# Nanobody replacements at the helical surface of an Hpt domain

The binder, a nanobody (VHH), covers a largely helical surface of an Hpt domain-containing protein from unclassified Lachnospiraceae. This surface includes a glutamate-rich helix, parts of neighboring helices and a short loop. All structures and outcomes described here are computed, and none has been measured.

Target sequence: MDLQTKMRLERLGMDVPSTLARFLDNEKMLIKFLKKFEADDNMVKLTAAIKGGDVKTAFEAAHVLKGISANLSLGNLNTLISEQTELLRKEHLTQAGKMLPEVQEAYDEAKQIISILKV

Starting nanobody: QVQLVESGGGLVQAEGSLRLSCLVSGDNVRFYFVGWYRQAPGKQREFVARINGFGGINYADSVRGRFTISKDNSKKTLYLQMGSLQPEDTAVYYCRLIFRGIYWGQGTQVTVSS

Backbone model:
């Protein structure tokens, strides 16, 4: 993995050496799984559900994003979505809603960097 | 171990200025996703300003145009330049880092007298 790609993934909060180890040191496999994230629609669902007051749907979308971000080692997004998921589990919708801009930023940064990765 | 230490708080007259600093220390810490929050007496902690993982800057509407966030990566120091201060800016100001978890500083008191 070249230095520029490693630096980009680290800025997303990834521990690159440990993440590569989980993918059997296969950079192409890691990038292939990251590319699947581009098809994610749970951020749109999460945003709509919070704005519509639908705590159950918001929790389900947040919980999926928590799992995806953990599996892909997207540490910044995973940190923020994990906190938001717990607020939604407790039905603290207003507090979860205040996190939306920051969760969206971490999500968009992940998608932006993933979009420029080459298989 | 990651530590955040704020400084620069104090008492200032309305329309005055203050500059807050937050020194981040720790082994292998990445100083990228950082921000300022504040908590006034009897209120919940609220967002003030942040620099996200790739340098994008965001402000709360209540401080936009009056406060400026910046950082010095070589010194691992986050700054908040606060101008045109008003009594409603009175709060404990907290530095926050996102790096494999959420880290908070101890807070520094800012008091704006009328």

Numbering is sequential along each chain and follows no antibody scheme. Each round is compared with the reference, the best design up to that point.

## 1. I98F and G101H

The CDR3 replacements I98F and G101H are predicted to be deleterious. Phe98 meets target Asn76, Thr79 and Leu80, just as isoleucine does, so the larger ring finds no new partner. His101 loses the backbone hydrogen bond from Gly101 to target Thr79, which may contribute to the loss.

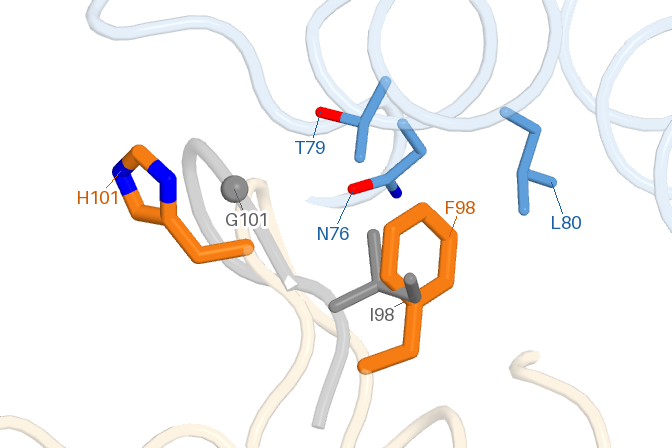
I98F and G101H near target Asn76, Thr79 and Leu80, with old side chains in gray, new ones in orange and target residues in blue. In every panel, a dashed line is a polar contact in that particular model; the description keeps to bonds found in a majority of the models.

## 2. R50Y and R96N

R50Y in CDR2 with R96N in CDR3 gives a large predicted loss. In the reference, Arg50 forms a salt bridge with target Glu105, and Arg96 with target Glu102. The variant cannot be placed reliably on the target, plausibly because neutral side chains leave these acids unpaired.

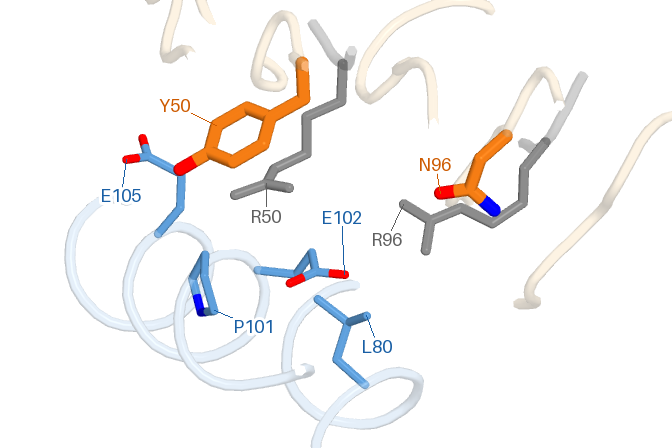
R50Y and R96N near target Pro101, Glu102 and Glu105.

## 3. R50H and N58S

With R50H and N58S in CDR2, the nanobody is predicted to bind much worse. Both original residues engage target Glu105, Arg50 by a salt bridge and Asn58 by a hydrogen bond. The replacements are shorter, and histidine is mostly uncharged, so they may not reach or balance the acid. The binding geometry is again uncertain.

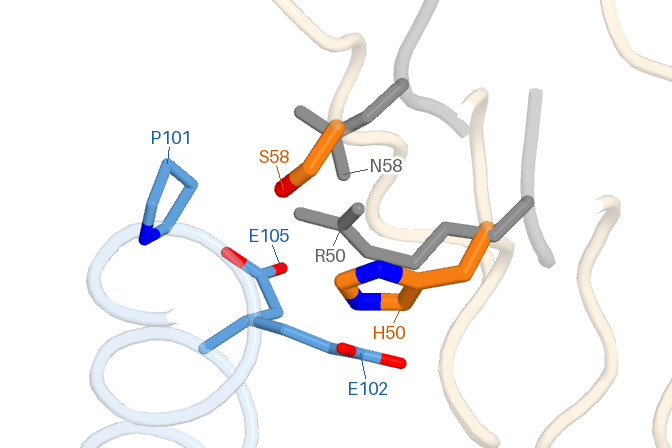
R50H and N58S near target Glu102 and Glu105.

## 4. I98R and G101A

I98R with G101A is computed to be strongly unfavorable. Arg98 keeps target Leu80 but leaves Asn76 and Thr79, while Ala101 only grazes Thr79. Binder Arg100 also loses its salt bridge to target Asp15. A long, charged side chain probably suits this partly nonpolar patch poorly, although the loss of glycine may matter too.

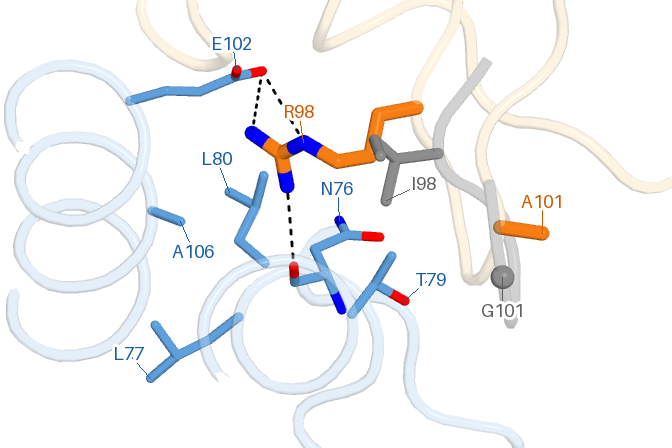
I98R and G101A near target Asn76, Thr79 and Leu80.

## 5. R30H and F54E

R30H in CDR1 with F54E in CDR2 is predicted to be neutral. His30 still touches target Glu10, without arginine's salt bridge. Glu54 gives up the ring's contacts with target Arg8, Arg11 and Leu12 but retains Glu109 and Ile113. A new salt bridge from binder Arg50 to target Glu102 may compensate. The starting design remains the reference.

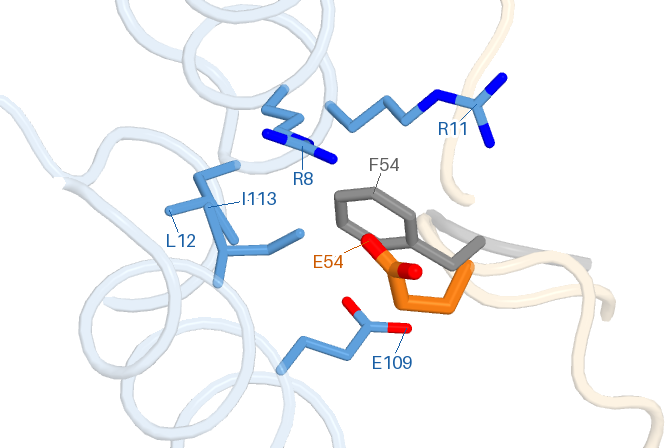
F54E near target Arg11, Leu12, Glu109 and Ile113.

## 6. F33L and F99W

F33L in CDR1 with F99W in CDR3 yields a predicted gain. Leu33 keeps target Asn76 and releases Glu102, which forms a salt bridge with binder Arg50. Phe99 has no persistent partner, whereas Trp99 lies against target Gly13, where the lack of a side chain may let a broad ring approach the backbone. Neither replacement can be credited alone, and both enter the reference.

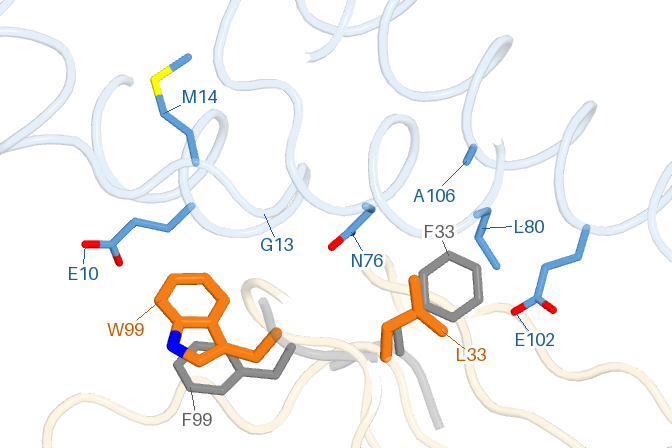
F33L and F99W near target Gly13, Asn76 and Glu102.

## 7. Y32F and F54Y

Y32F in CDR1 with F54Y is expected to reduce affinity. Without its hydroxyl, residue 32 moves from target Glu10 and Arg11 to Asn76, Ala106 and Glu109. Tyr54 hydrogen-bonds to target Gln112 but leaves the nonpolar Leu12 and Ile113. Binder Asn52 also loses its hydrogen bonds to target Glu105 and Glu109, so the new bond appears not to repay the rearrangement.

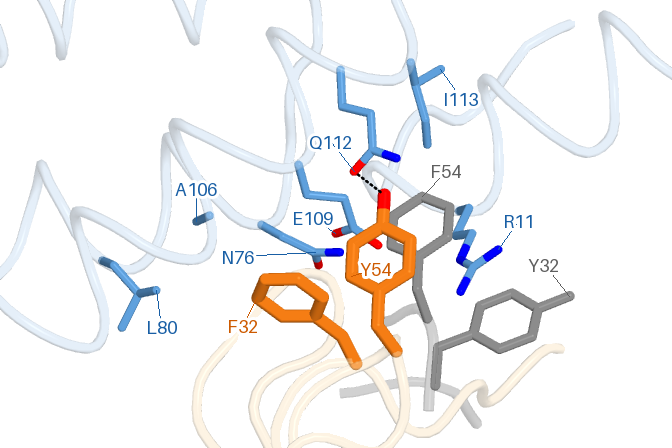
Y32F and F54Y near target Arg11, Asn76, Glu109 and Gln112.

## 8. R50K and F54W

R50K with F54W is predicted to be strongly deleterious. Lys50 preserves the salt bridge to target Glu105 but not that to Glu102, suggesting that arginine's broad charged group offers more than charge alone. The bulkier Trp54 leaves target Arg11 and Leu12 and rests on Glu109, Gln112 and Ile113. Either change could be responsible.

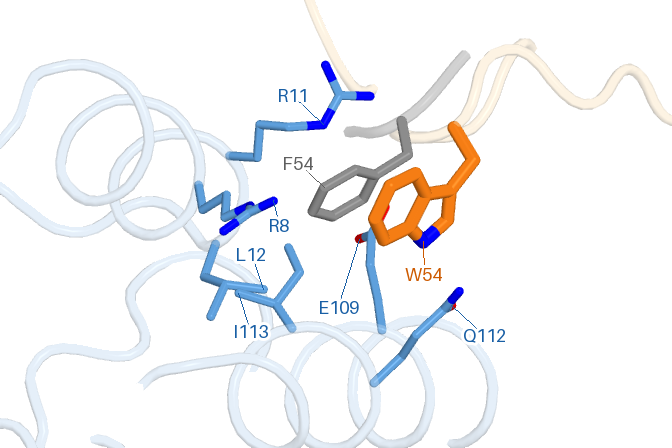
F54W near target Arg11, Leu12, Gln112 and Ile113.

## 9. F54E and G55D

Combining F54E and G55D in CDR2 produces a large predicted loss. Glu54 only brushes target Arg11 and Gln112, Asp55 finds no lasting partner, and binder Arg30 loses its salt bridge to target Glu10. Because F54E is tolerated in round 5, the cause may be the additional acid near a glutamate-rich helix, or the loss of glycine's flexibility.

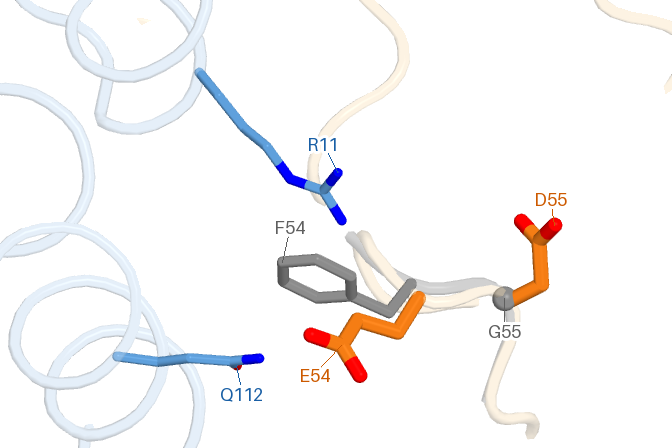
F54E and G55D near target Arg11 and Gln112, with the old binder laid onto the new pose.

## 10. N52S

The CDR2 replacement N52S is computed to be unfavorable. Asn52 lies against target Glu105 and Glu109 and hydrogen-bonds to both, while serine retains only a bond to Glu105. The smaller side chain probably covers too little of this helix.

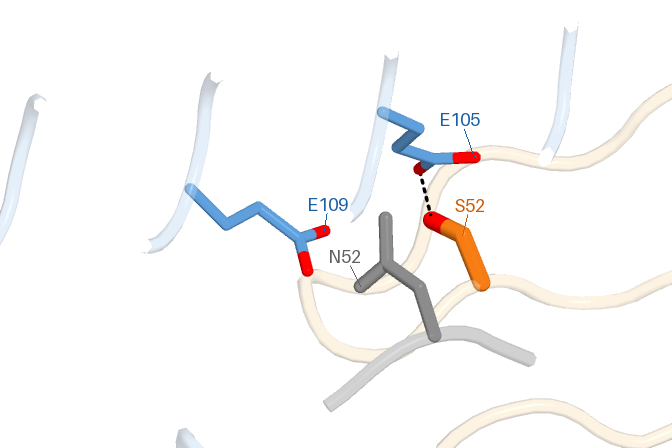
N52S near target Glu105 and Glu109.

## 11. Y32F and I57T

A nanobody carrying Y32F and the CDR2 replacement I57T is predicted to bind worse. Phe32 again trades target Glu10 and Arg11 for Asn76, Ala106 and Glu109, and binder Asn52 loses its hold on Glu109. Residue 57 has no regular target contact in either form. The pattern shared with round 7 points toward Y32F, though it is not tested alone.

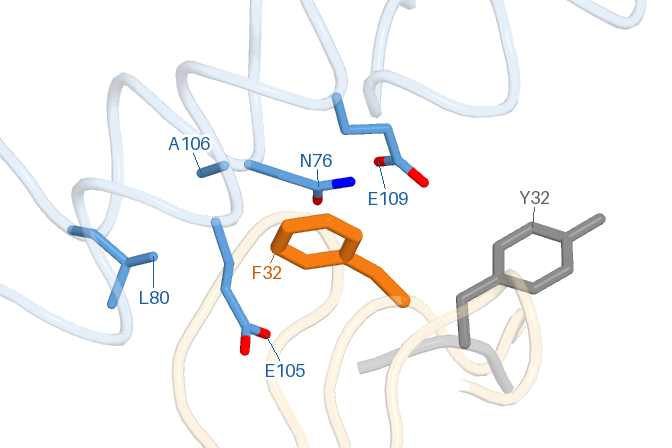
Y32F near target Asn76, Ala106 and Glu109, with the old binder laid onto the new pose.

## 12. Y32F and R50Y

Y32F with R50Y is expected to reduce affinity sharply. Phe32 relocates as before, and Tyr50 touches target Glu102 but cannot reproduce arginine's salt bridges to Glu102 and Glu105. The loss exceeds those of the other Y32F variants, which suggests a cost for removing the charge at position 50.

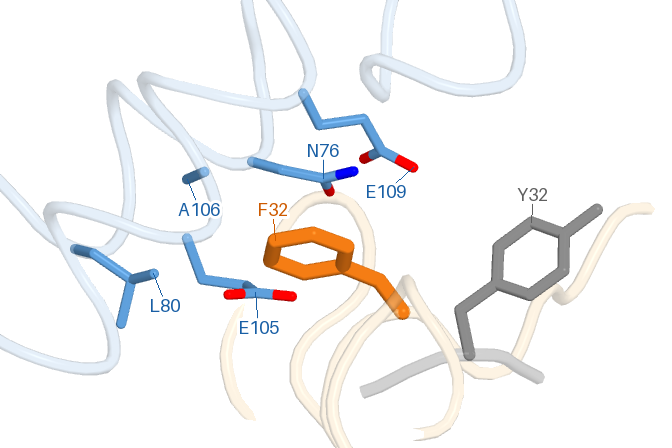
Y32F near target Asn76, Ala106 and Glu109, with the old binder laid onto the new pose.

## 13. I98V and I102F

The CDR3 pair I98V and I102F is predicted to be beneficial. Val98 keeps target Thr79 and relinquishes Leu80. Binder Phe102 extends beyond isoleucine's contact with Thr79 to reach target Leu80 and Glu83. The smaller valine may make room for the ring to cover more of the helix. Both replacements are carried forward.

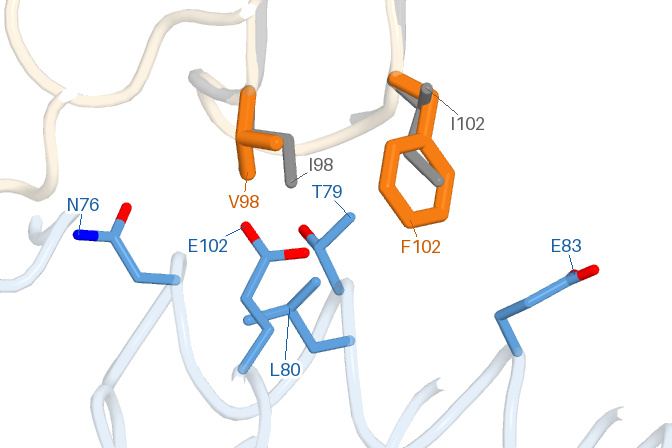
I98V and I102F near target Thr79, Leu80 and Glu83.

## 14. R96N

R96N alone gives a large predicted loss. The short, neutral asparagine cannot supply the salt bridge from Arg96 to target Glu102, and no dependable binding arrangement emerges. This isolates a replacement from round 2 and suggests that the charge pair anchors the interface.

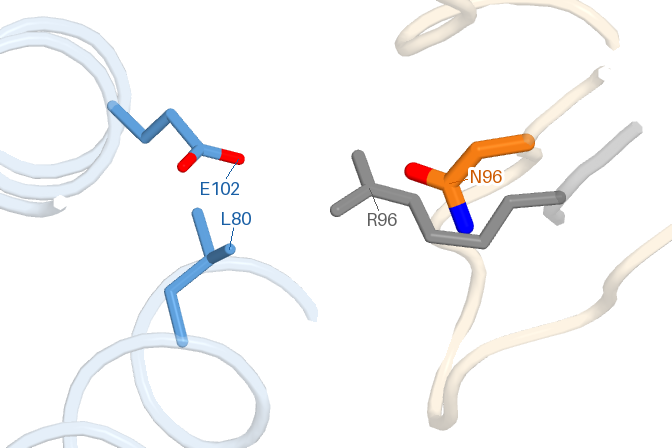
R96N near target Leu80 and Glu102.

## 15. L33S and F54E

L33S with F54E is computed to be highly unfavorable. Ser33 exchanges leucine's contact with target Asn76 for a hydrogen bond to Glu102. Glu54 gives up the ring's contacts and sits near the like charge of target Glu109. The nanobody shifts, and its Arg50 loses the salt bridge to target Glu105. Repulsion may contribute, but round 5 indicates that the effect of Glu54 depends on its surroundings.

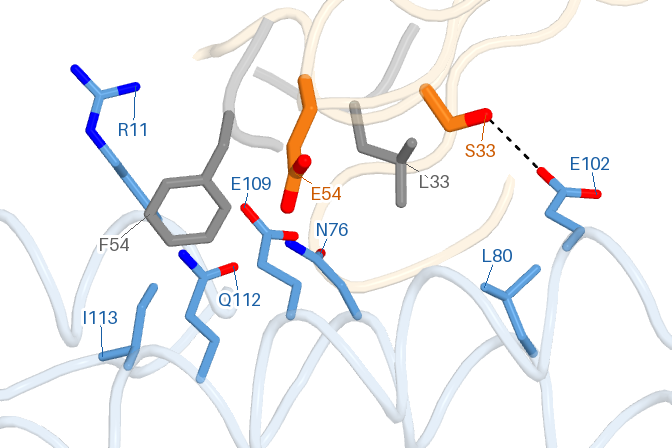
L33S and F54E near target Asn76, Glu102 and Glu109.

## 16. Y32V and N52K

With Y32V and N52K, the design is predicted to bind far worse. Val32 keeps target Arg11 but loses Glu10. Lys52 lies against target Glu105 without forming a salt bridge, and asparagine's hydrogen bonds to Glu105 and Glu109 disappear. Adding positive charge near these acids is apparently not sufficient, at least when the ring at position 32 is also removed.

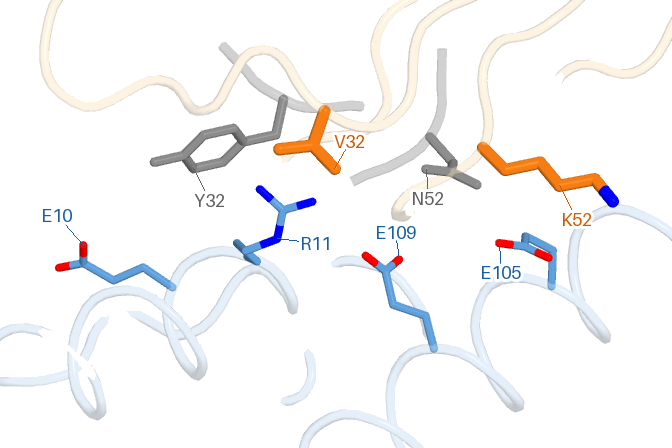
Y32V and N52K near target Glu10, Arg11, Glu105 and Glu109.

## 17. N52Y

N52Y is expected to enhance affinity. Tyr52 forgoes asparagine's hydrogen bonds and lies against target Pro101 and Glu105. Binder Tyr32 moves from target Glu10 and Arg11 to Asn76 and Glu109, hydrogen-bonding to the latter. A similar move accompanies N52S, so the gain more likely comes from the new ring covering the proline and the glutamate's nonpolar stem. This variant becomes the reference.

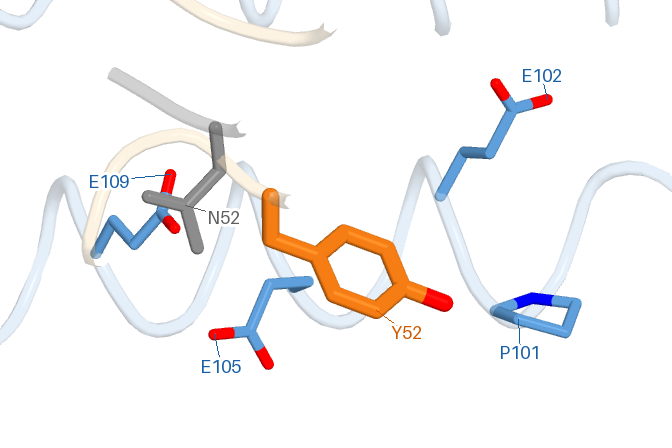
N52Y near target Pro101, Glu105 and Glu109.

## The best design

The best design carries F33L, N52Y, I98V, F99W and I102F. It is predicted to bind much better than the starting nanobody, and its interface is modelled with confidence.

Final nanobody: QVQLVESGGGLVQAEGSLRLSCLVSGDNVRFYLVGWYRQAPGKQREFVARIYGFGGINYADSVRGRFTISKDNSKKTLYLQMGSLQPEDTAVYYCRLVWRGFYWGQGTQVTVSS

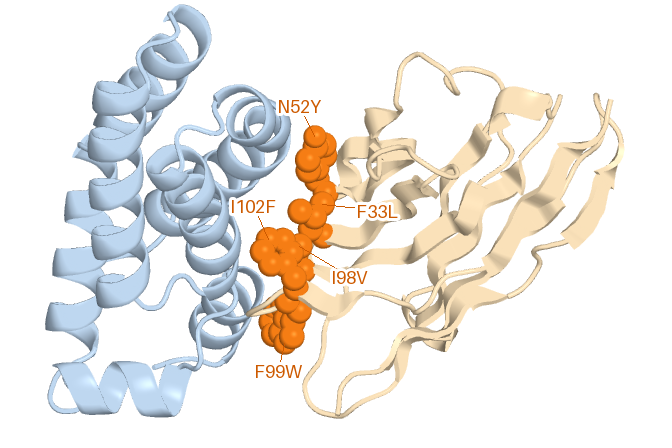
The whole final complex, with the target in pale blue, the binder in pale orange and side chains that differ from the start as orange spheres.

## What the target wants from a binder

The predictions favor arginine at binder positions 96 and 50, both paired with target Glu102 in the final model. The evidence is most direct for Arg96, since position 50 is only changed alongside other residues.

Around these charges, the predictions favor aromatic side chains: Tyr52 on target Pro101 and Glu105, Trp99 on Gly13 and Asn76, and Phe102 on Thr79, Leu80 and Glu83. Compact aliphatic residues appear to suit binder positions 33 and 98, near target Leu80. The best design also retains Tyr32, whose hydroxyl can bond to target Glu109, Phe54 against target Arg11 and Ile113, and Gly101, whose backbone bonds to target Thr79.

The predictions disfavor replacing Arg50 or Arg96, even with lysine at 50, and shrinking residue 52 to serine. With less certainty, they argue against removing Tyr32, enlarging residues 98 and 101 together, and placing adjacent acids at 54 and 55.